# Side-chain substitutions in an antibody Fv against ribosomal protein L29

The target was 50S ribosomal protein L29 from Hyphomicrobiales.

Target sequence: MATIVRLSQEQITQLLDEADSMENALKELHAELVDIGTPKETVARFARVHDRFTAVMTFLRRQRELGA

Starting Fv, numbered sequentially along each chain: VH: EVQLVQSGAEVKKPGESLKISCKGSGYTFIYHAIGWVRQMPGKGLEWMGIIYPHIDLIRYSPSFQGQVTISADKSITTAYLQWSSLKASDTAMYYCARDTDLDSGALEYWGQGTLVTVSS VL: DIVMTQTPLSSPVTLGQPASISCRSSQSVKDTGGNTQLSWLQQRPGQPPRLLIYKVSNRLSGVPDRFSGSGAGTDFTLKISRVEAEDVGVYYCMQWVGKSVTFGGGTKVEIK

Predicted structure:
């Protein structure tokens, strides 16, 4: 019998805590790249990576809300 | 088709507050910055500031720091320019503009403008 | 801030003749990747600004080939090879290297 692993509300909260720290670091890097005159295409590529991470965060927050 | 649609003309008195809007459509709102430009009657273009909506990063021109508030609401793809207390010298045309898809520092898309008239 | 200085302030031109507009920046307008972030805008009477040229010399799609941009260092030029009636308006140079944008003071092109 295969074991199915489900994330608990506590595990989702722990993931959100780590992800919040990473998102803050990404925001700080994004702002720095803008401020120092980084080429626009480099900033755009970074923004797309940041958006993918934000989508993961949105998914995790929704999972916590549905478990509540 | 990329569009920036601004709120309608405003006639206000000194001391009143005002918030004008710029709604973006036809593109992914968070991938692009929205800048605000003032044009006083018969004068040239003046940079006011910019917002990067994804990270709520706002950068003001020194001349406008503390004079206006720039904000955005990502859920309705709209940027805002706001005054807490208008002055007669705020009478001007206000444009919003978006950066280009061409990986360059240019303003490719422009709103139609919002005329703000402030008079006694 | 990078100051953008345009000359002339007004350029009355006979229909079909060339026009030339100069823009000088107070310092380099290159980003950290070496791209020269200088663009040209056109504003026809009663209309919003319109992008014509980006990165010094690249014409935006739909802009007539009578418009050309050139320049190096801090000195840039917009040329209209044969001015048409629809070219009447005010032309602005613009820099956007980093977080701040600055415009030139504008050059009015008009038919004499």
């Amino acid at each position: 019998m295969a074991t199915i692993v489900r994330l608990s509300q506590e595990q989702i909260t722990q993931l959100l805590d780590e992800a919040d720290s990473m998102e803050n670091a990404l925001k700080e890097l994004h702002a720095e790249l803008v401020d120092i005159g980084t080429p626009k295409e480099t900033v755009a590529r970074f923004a797309r990576v940041h958006d993918r991470f934000t989508a993961v965060m949105t998914f995790l927050r929704r999972q916590r809300e549905l478990g509540a | 088709e990329v569009q920036l649609v601004q709120s309608g003309a405003e006639v206000k008195k000194p001391g009143e507050s005002l918030k004008i809007s710029c709604k973006g459509s036809g593109y992914t709102f968070i991938y692009h910055a929205i800048g605000w430009v003032r044009q006083m009657p018969g004068k040239g273009l003046e940079w006011m500031g910019i917002i990067y909506p994804h990270i709520d990063l706002i950068r003001y021109s020194p001349s406008f720091q503390g004079q206006v508030t720039i904000s955005a609401d990502k859920s309705i793809t709209t940027a805002y320019l706001q005054w807490s207390s208008l002055k007669a010298s705020d009478t001007a045309m206000y444009y919003c503009a978006r950066d280009t898809d061409l990986d360059s520092g240019a303003l490719e898309y422009w709103g139609q403008g919002t005329l703000v008239t402030v008079s006694s | 801030d990078i100051v953008m200085t345009q000359t002339p302030l007004s350029s009355p031109v006979t229909l079909g003749q060339p026009a030339s507009i100069s823009c000088r920046s107070s310092q380099s307008v290159k980003d950290t990747g070496g791209n020269t972030q200088l663009s040209w805008l056109q504003q026809r009477p009663g209309q919003p600004p319109r992008l014509l040229i980006y990165k010094v010399s690249n014409r935006l799609s739909g802009v007539p080939d009578r418009f050309s941009g050139s320049g190096a260092g801090t000195d840039f030029t917009l040329k209209i090879s044969r001015v048409e009636a629809e070219d009447v308006g005010v032309y602005y140079c613009m820099q956007w290297v980093g977080k701040s944008v600055t415009f030139g003071g504008g050059t009015k092109v008009e038919i004499k």

All structures and binding outcomes described here were computed predictions, and none came from an assay.

## 1. Heavy Arg59 to Gly

Carrying heavy Arg59 to Gly, the binder was predicted to bind less readily than its parent, the starting design. The arginine, in CDR-H2, had formed a salt bridge with target Asp35, and without it no reliable binding orientation emerged. Glycine offers neither charge nor reach, so the substitution probably removed an anchor. Arg59 was retained.

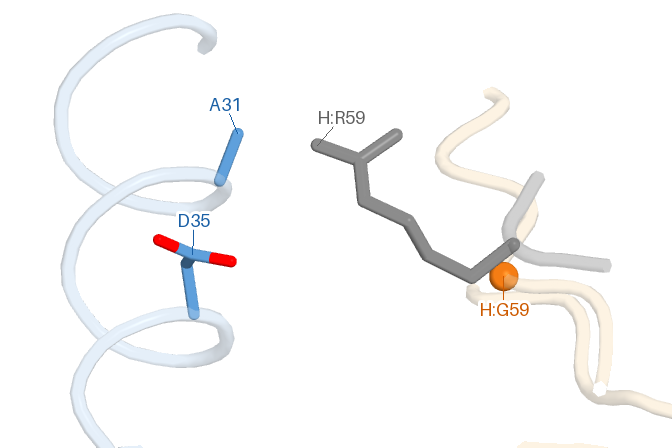
Heavy Arg59 to Gly near target Ala31 and Asp35, with the old side chain in gray, the new in orange and target residues in blue. Dashes in these pictures mark polar contacts in a single prediction; the description keeps to bonds found in a majority of the models.

## 2. Heavy Tyr31 to Phe

The binder with heavy Tyr31 to Phe was a stronger predicted hit than the parent. This CDR-H1 tyrosine had rested against target Arg48 and Asp51, hydrogen-bonding to the latter, whereas phenylalanine kept only the packing against Asp51.

Elsewhere, heavy His54 gained a hydrogen bond to target Thr54, and heavy Asp56 a salt bridge to target Lys27. Heavy Asp103 left target Glu41, and light Thr32 lost its backbone hydrogen bond to target Gly37. The hydroxyl thus seemed dispensable, and its removal may have let CDR-H2 settle more favorably. The Phe31 variant became the parent.

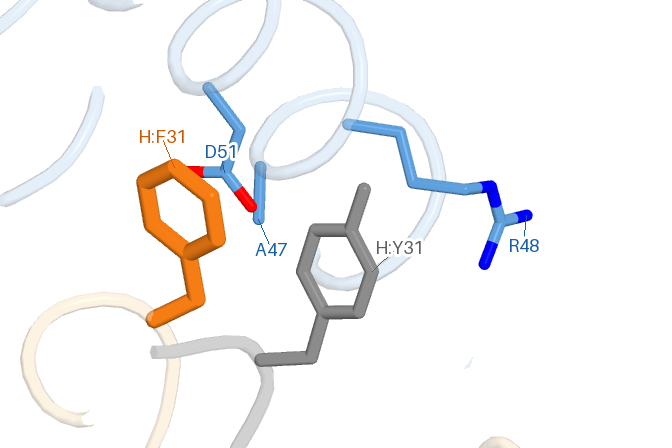
Heavy Tyr31 to Phe, with target Ala47, Arg48 and Asp51.

## 3. Heavy His54 to Asn

The heavy His54 to Asn variant was computed to bind less tightly than the parent. The CDR-H2 histidine had lain against target His50 and Asp51 and hydrogen-bonded to Asp51 and Thr54. Asparagine only grazed target His30 and Asp51. Although an amide can mimic some of histidine's hydrogen bonding, it apparently lacked the reach and surface of the ring. His54 stayed.

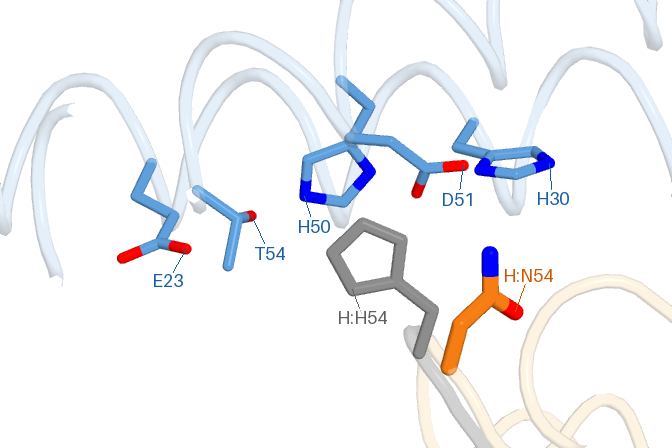
Heavy His54 to Asn among target Glu23, His30, His50, Asp51 and Thr54.

## 4. Heavy Ser104 to Asn

With heavy Ser104 to Asn in place, the binder was predicted to fall far short of the parent. The serine, in CDR-H3, had merely brushed target Lys40, yet the variant could not be placed on the target with confidence. So faint a contact did not explain so large a loss, though a bigger side chain might have crowded or reshaped the loop. Serine was kept.

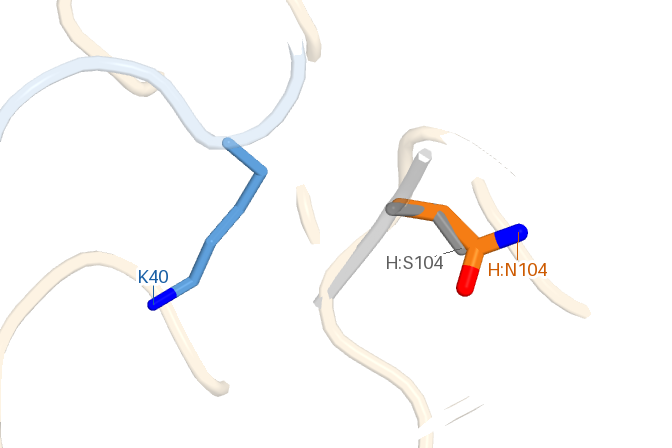
Heavy Ser104 to Asn near target Lys40, with the variant overlaid on the parent's pose.

## 5. Heavy Ile55 to Tyr

The net result of heavy Ile55 to Tyr was poorer predicted binding. Isoleucine at this CDR-H2 position had contacted target Lys27, His30 and Ala31. Tyrosine exchanged Ala31 for packing and a hydrogen bond with target His50, and the binder shifted.

Heavy Phe31 now reached target Arg48 and light Thr32 regained target Gly37, but heavy His54 lost its hydrogen bonds to target Asp51 and Thr54, and heavy Asp56 its packing against target Lys27. Accommodating the bulky ring may have cost more than the new contacts returned. The parent stood.

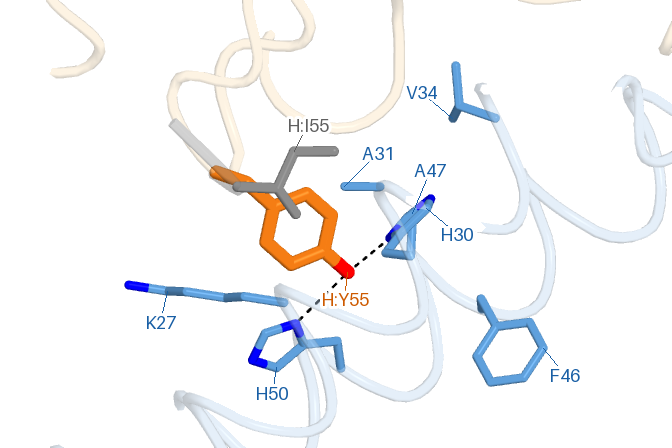
Heavy Ile55 to Tyr, with target residues including Lys27, His30, Ala31 and His50.

## 6. Light Lys99 to Asp

Bearing light Lys99 to Asp, the binder was expected to engage the target far less readily than the parent. The CDR-L3 lysine had leaned on target Asp35 and hydrogen-bonded to its backbone; the variant had no dependable bound arrangement. Reversing the charge would have set one carboxylate beside another, making repulsion a likely cause. The substitution was dropped.

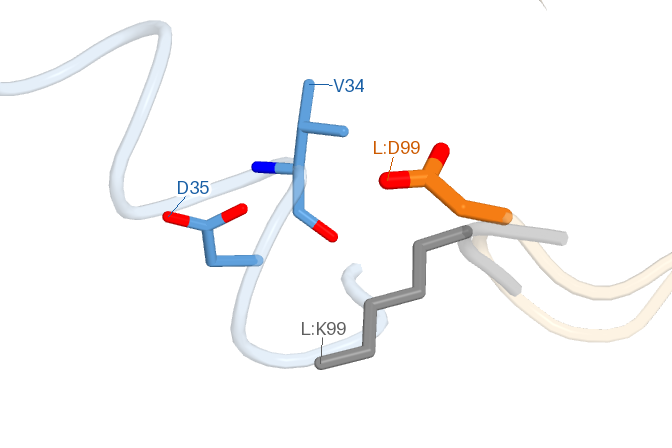
Light Lys99 to Asp beside target Val34 and Asp35.

## 7. Heavy Tyr52 to His

The binder with heavy Tyr52 to His was a weaker computed hit than the parent. Either ring at this CDR-H2 position met target Val34. However, heavy His54 lost its hydrogen bonds to target Asp51 and Thr54 and heavy Asp56 its packing with target Lys27, while light Thr32 recovered its backbone bond to target Gly37. The smaller, more polar imidazole was plausibly a poorer cover for valine and a poorer support for the loop. Tyr52 remained.

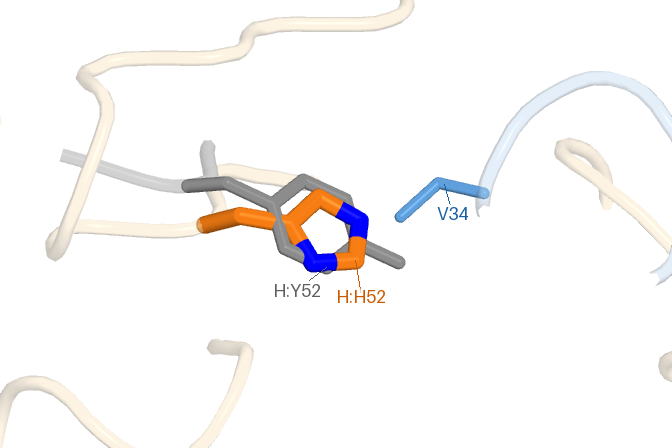
Heavy Tyr52 to His at target Val34.

## 8. Light Gly98 to Glu

The light Gly98 to Glu variant was modelled as binding about as tightly as the parent. This CDR-L3 position hydrogen-bonded to target Lys40 through its backbone, a bond that survived the addition of a side chain. Glutamate also touched target Gly37, to no evident benefit, and formed no salt bridge with the nearby lysine. The parent kept its glycine.

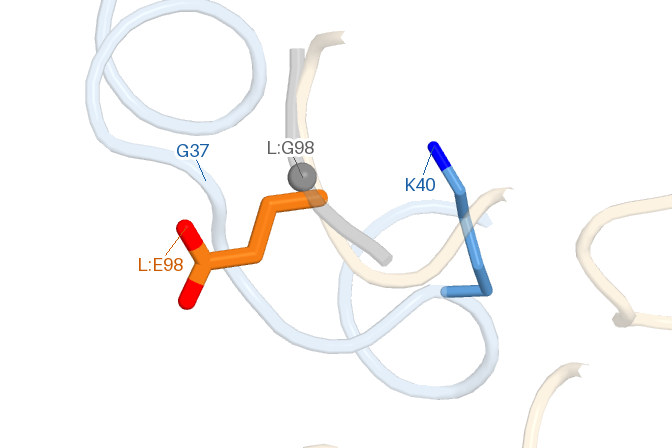
Light Gly98 to Glu, with target Gly37 and Lys40.

## 9. Heavy Phe31 to Val

With heavy Phe31 to Val in place, the binder was predicted to underperform the parent. Phenylalanine had reached from CDR-H1 to target Asp51, whereas valine made no lasting target contact. Heavy Ile30 picked up target Asp51 and heavy Asp103 target Glu41, but heavy His54 lost its hydrogen bonds to target Asp51 and Thr54, and light Gln37 parted from target Lys40. Hydrophobicity without the ring's reach seemed insufficient, and Phe31 was retained.

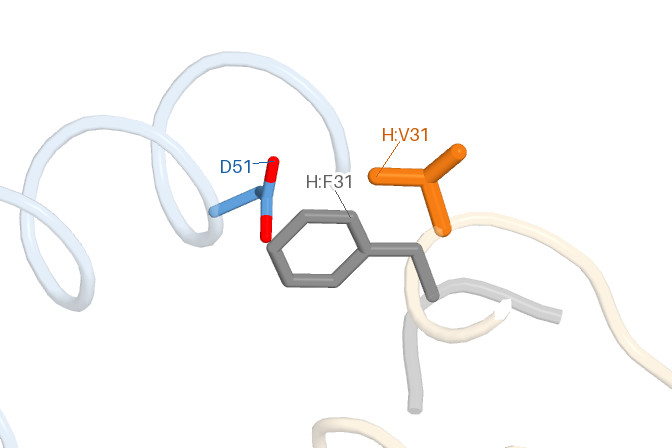
Heavy Phe31 to Val near target Asp51.

## 10. Heavy Arg59 to Tyr

The verdict on heavy Arg59 to Tyr was much poorer predicted binding. The CDR-H2 salt bridge to target Asp35 was no longer possible, and no convincing complex emerged. Since neither a large polar ring nor the glycine of step 1 could replace arginine, its long, positively charged side chain was probably what mattered. Arg59 again stayed.

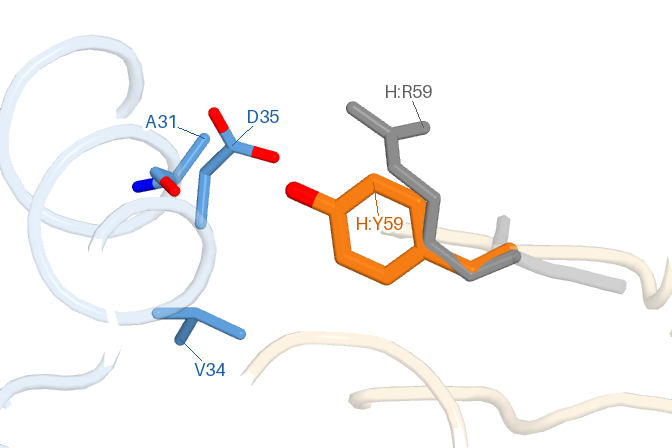
Heavy Arg59 to Tyr, with target Ala31, Val34 and Asp35.

## 11. Heavy Ile55 to Asp

Given heavy Ile55 to Asp, the binder was predicted to bind more readily than the parent. Isoleucine had offered only packing, against target Lys27, His30 and Ala31. Aspartate hydrogen-bonded to target His30, lay against His30 and His50, and bonded to Lys27 through its own backbone.

In CDR-H1, heavy Ile30 gained contact with target Asp51, and heavy Phe31 with target Ala47 and Arg48, although heavy His54 gave up target Asp51 and Thr54. A compact hydrogen-bond acceptor appeared to suit this patch of histidine and lysine better than isoleucine or the bulky tyrosine. Asp55 was carried forward.

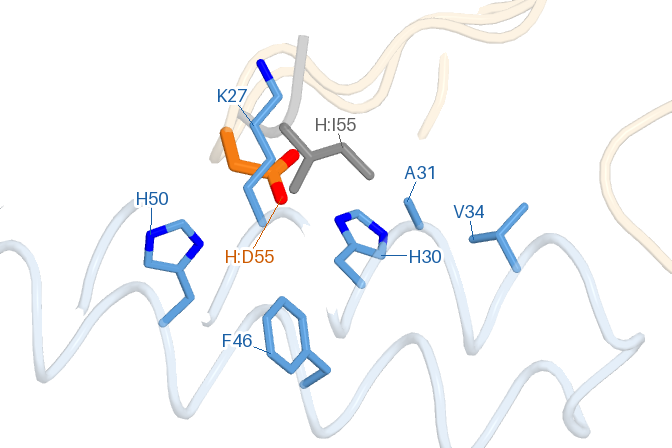
Heavy Ile55 to Asp, with target residues including Lys27, His30, Ala31 and His50.

## 12. Heavy Gly105 to Trp

The binder with heavy Gly105 to Trp was a stronger modelled hit than the parent. The CDR-H3 glycine had scarcely reached target Lys40. Tryptophan spread across target Pro39, Lys40 and Val43 and hydrogen-bonded to the backbone of Thr38, a role suited to the broad face and NH donor of an indole.

Target Lys40 also changed partners. It left light Trp96 and the backbones of light Val97 and Gly98 for a salt bridge with heavy Asp99 and a hydrogen bond to the backbone of heavy Thr100. The added surface and the new charge pairing may each have contributed. This variant became the parent.

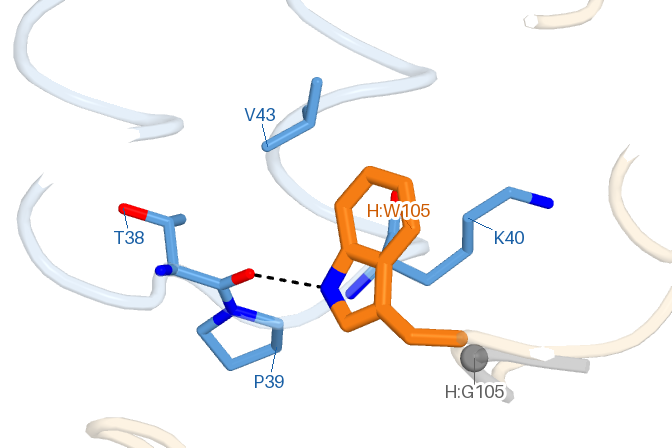
Heavy Gly105 to Trp, with target Thr38, Pro39, Lys40 and Val43.

## 13. Heavy Asp56 to Ser

The heavy Asp56 to Ser variant was computed to bind about as tightly as the parent. By this step the CDR-H2 aspartate only skimmed target Lys27, its former salt-bridge partner, and serine did likewise. The negative charge seemed to contribute little, and the parent was unchanged.

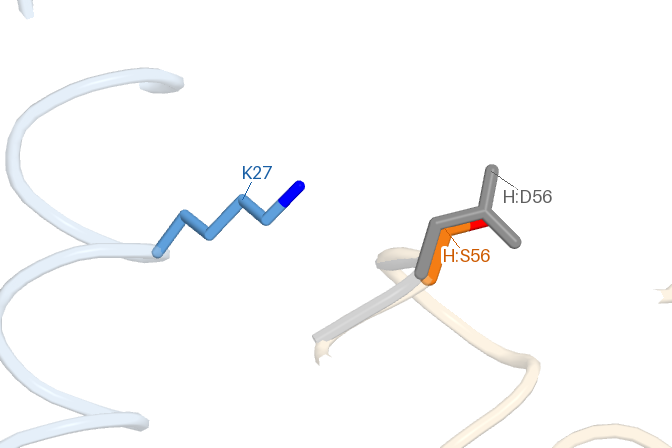
Heavy Asp56 to Ser near target Lys27.

## 14. Heavy Asp56 to Arg

With heavy Asp56 to Arg in place, the binder was predicted to roughly match the parent. Arginine, like aspartate, made only glancing contact with target Lys27. Tolerance of a charge reversal suggested that the position lay at the rim, where water could screen charges. Asp56 was left in place.

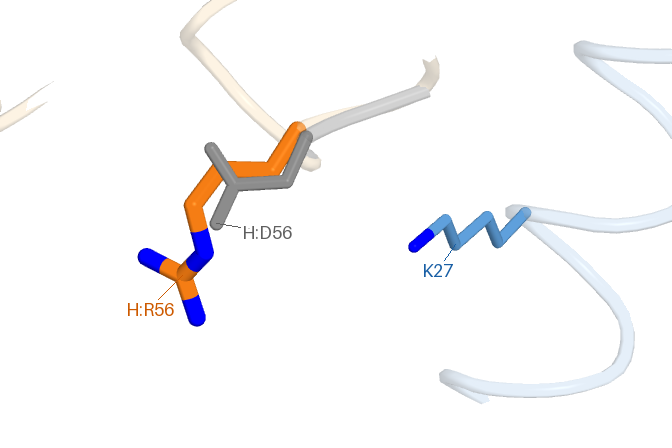
Heavy Asp56 to Arg near target Lys27.

## 15. Light Lys99 to His

The upshot of light Lys99 to His was poorer predicted binding. Histidine preserved the lysine's packing against target Asp35, while heavy His54 lost contact with target Phe46. Being mostly neutral, histidine probably complemented the acid less well than lysine did, without the repulsion inferred for aspartate in step 6. Lys99 was kept.

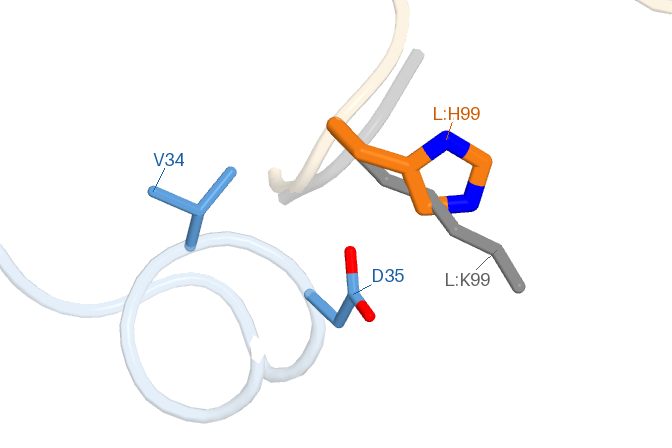
Light Lys99 to His beside target Val34 and Asp35.

## The resulting design

The best design combined heavy Tyr31 to Phe, Ile55 to Asp and Gly105 to Trp. Its predicted binding was far better than that of the starting Fv, with moderate confidence in the modelled interface.

Final sequence: VH: EVQLVQSGAEVKKPGESLKISCKGSGYTFIFHAIGWVRQMPGKGLEWMGIIYPHDDLIRYSPSFQGQVTISADKSITTAYLQWSSLKASDTAMYYCARDTDLDSWALEYWGQGTLVTVSS VL: DIVMTQTPLSSPVTLGQPASISCRSSQSVKDTGGNTQLSWLQQRPGQPPRLLIYKVSNRLSGVPDRFSGSGAGTDFTLKISRVEAEDVGVYYCMQWVGKSVTFGGGTKVEIK

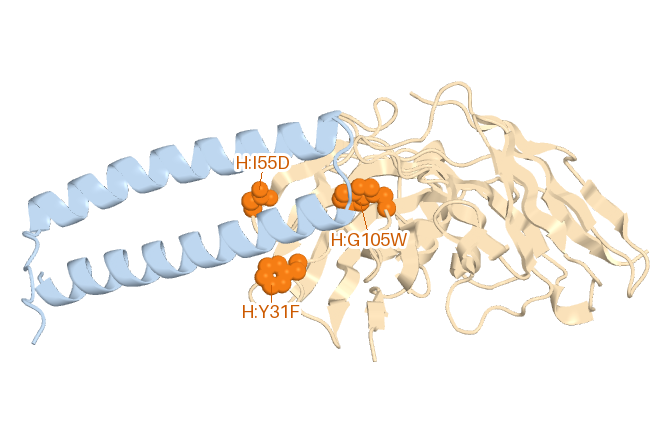
The whole final complex, with the target in pale blue, the binder in pale orange and side chains that differ from the start as orange spheres.

## What the target asked of a binder

The predictions favored positive side chains around target Asp35, supplied by heavy Arg59 and light Lys99. Along the target helices they favored rings: phenylalanine at heavy 31 against Ala47, Arg48 and Asp51, tyrosine at heavy 52 over Val34, and histidine at heavy 54 beside His50. A short acidic side chain was preferred at heavy 55, next to target His30, and tryptophan at heavy 105, over target Pro39, Lys40 and Val43, with heavy Asp99 pairing with that lysine.

Heavy 56 and light 98 tolerated the substitutions tried, without gain. The predictions disfavored removing or reversing the positive charges near target Asp35, shrinking the preferred rings at heavy 31, 52 and 54, placing a bulky ring at heavy 55, and enlarging heavy Ser104 to asparagine.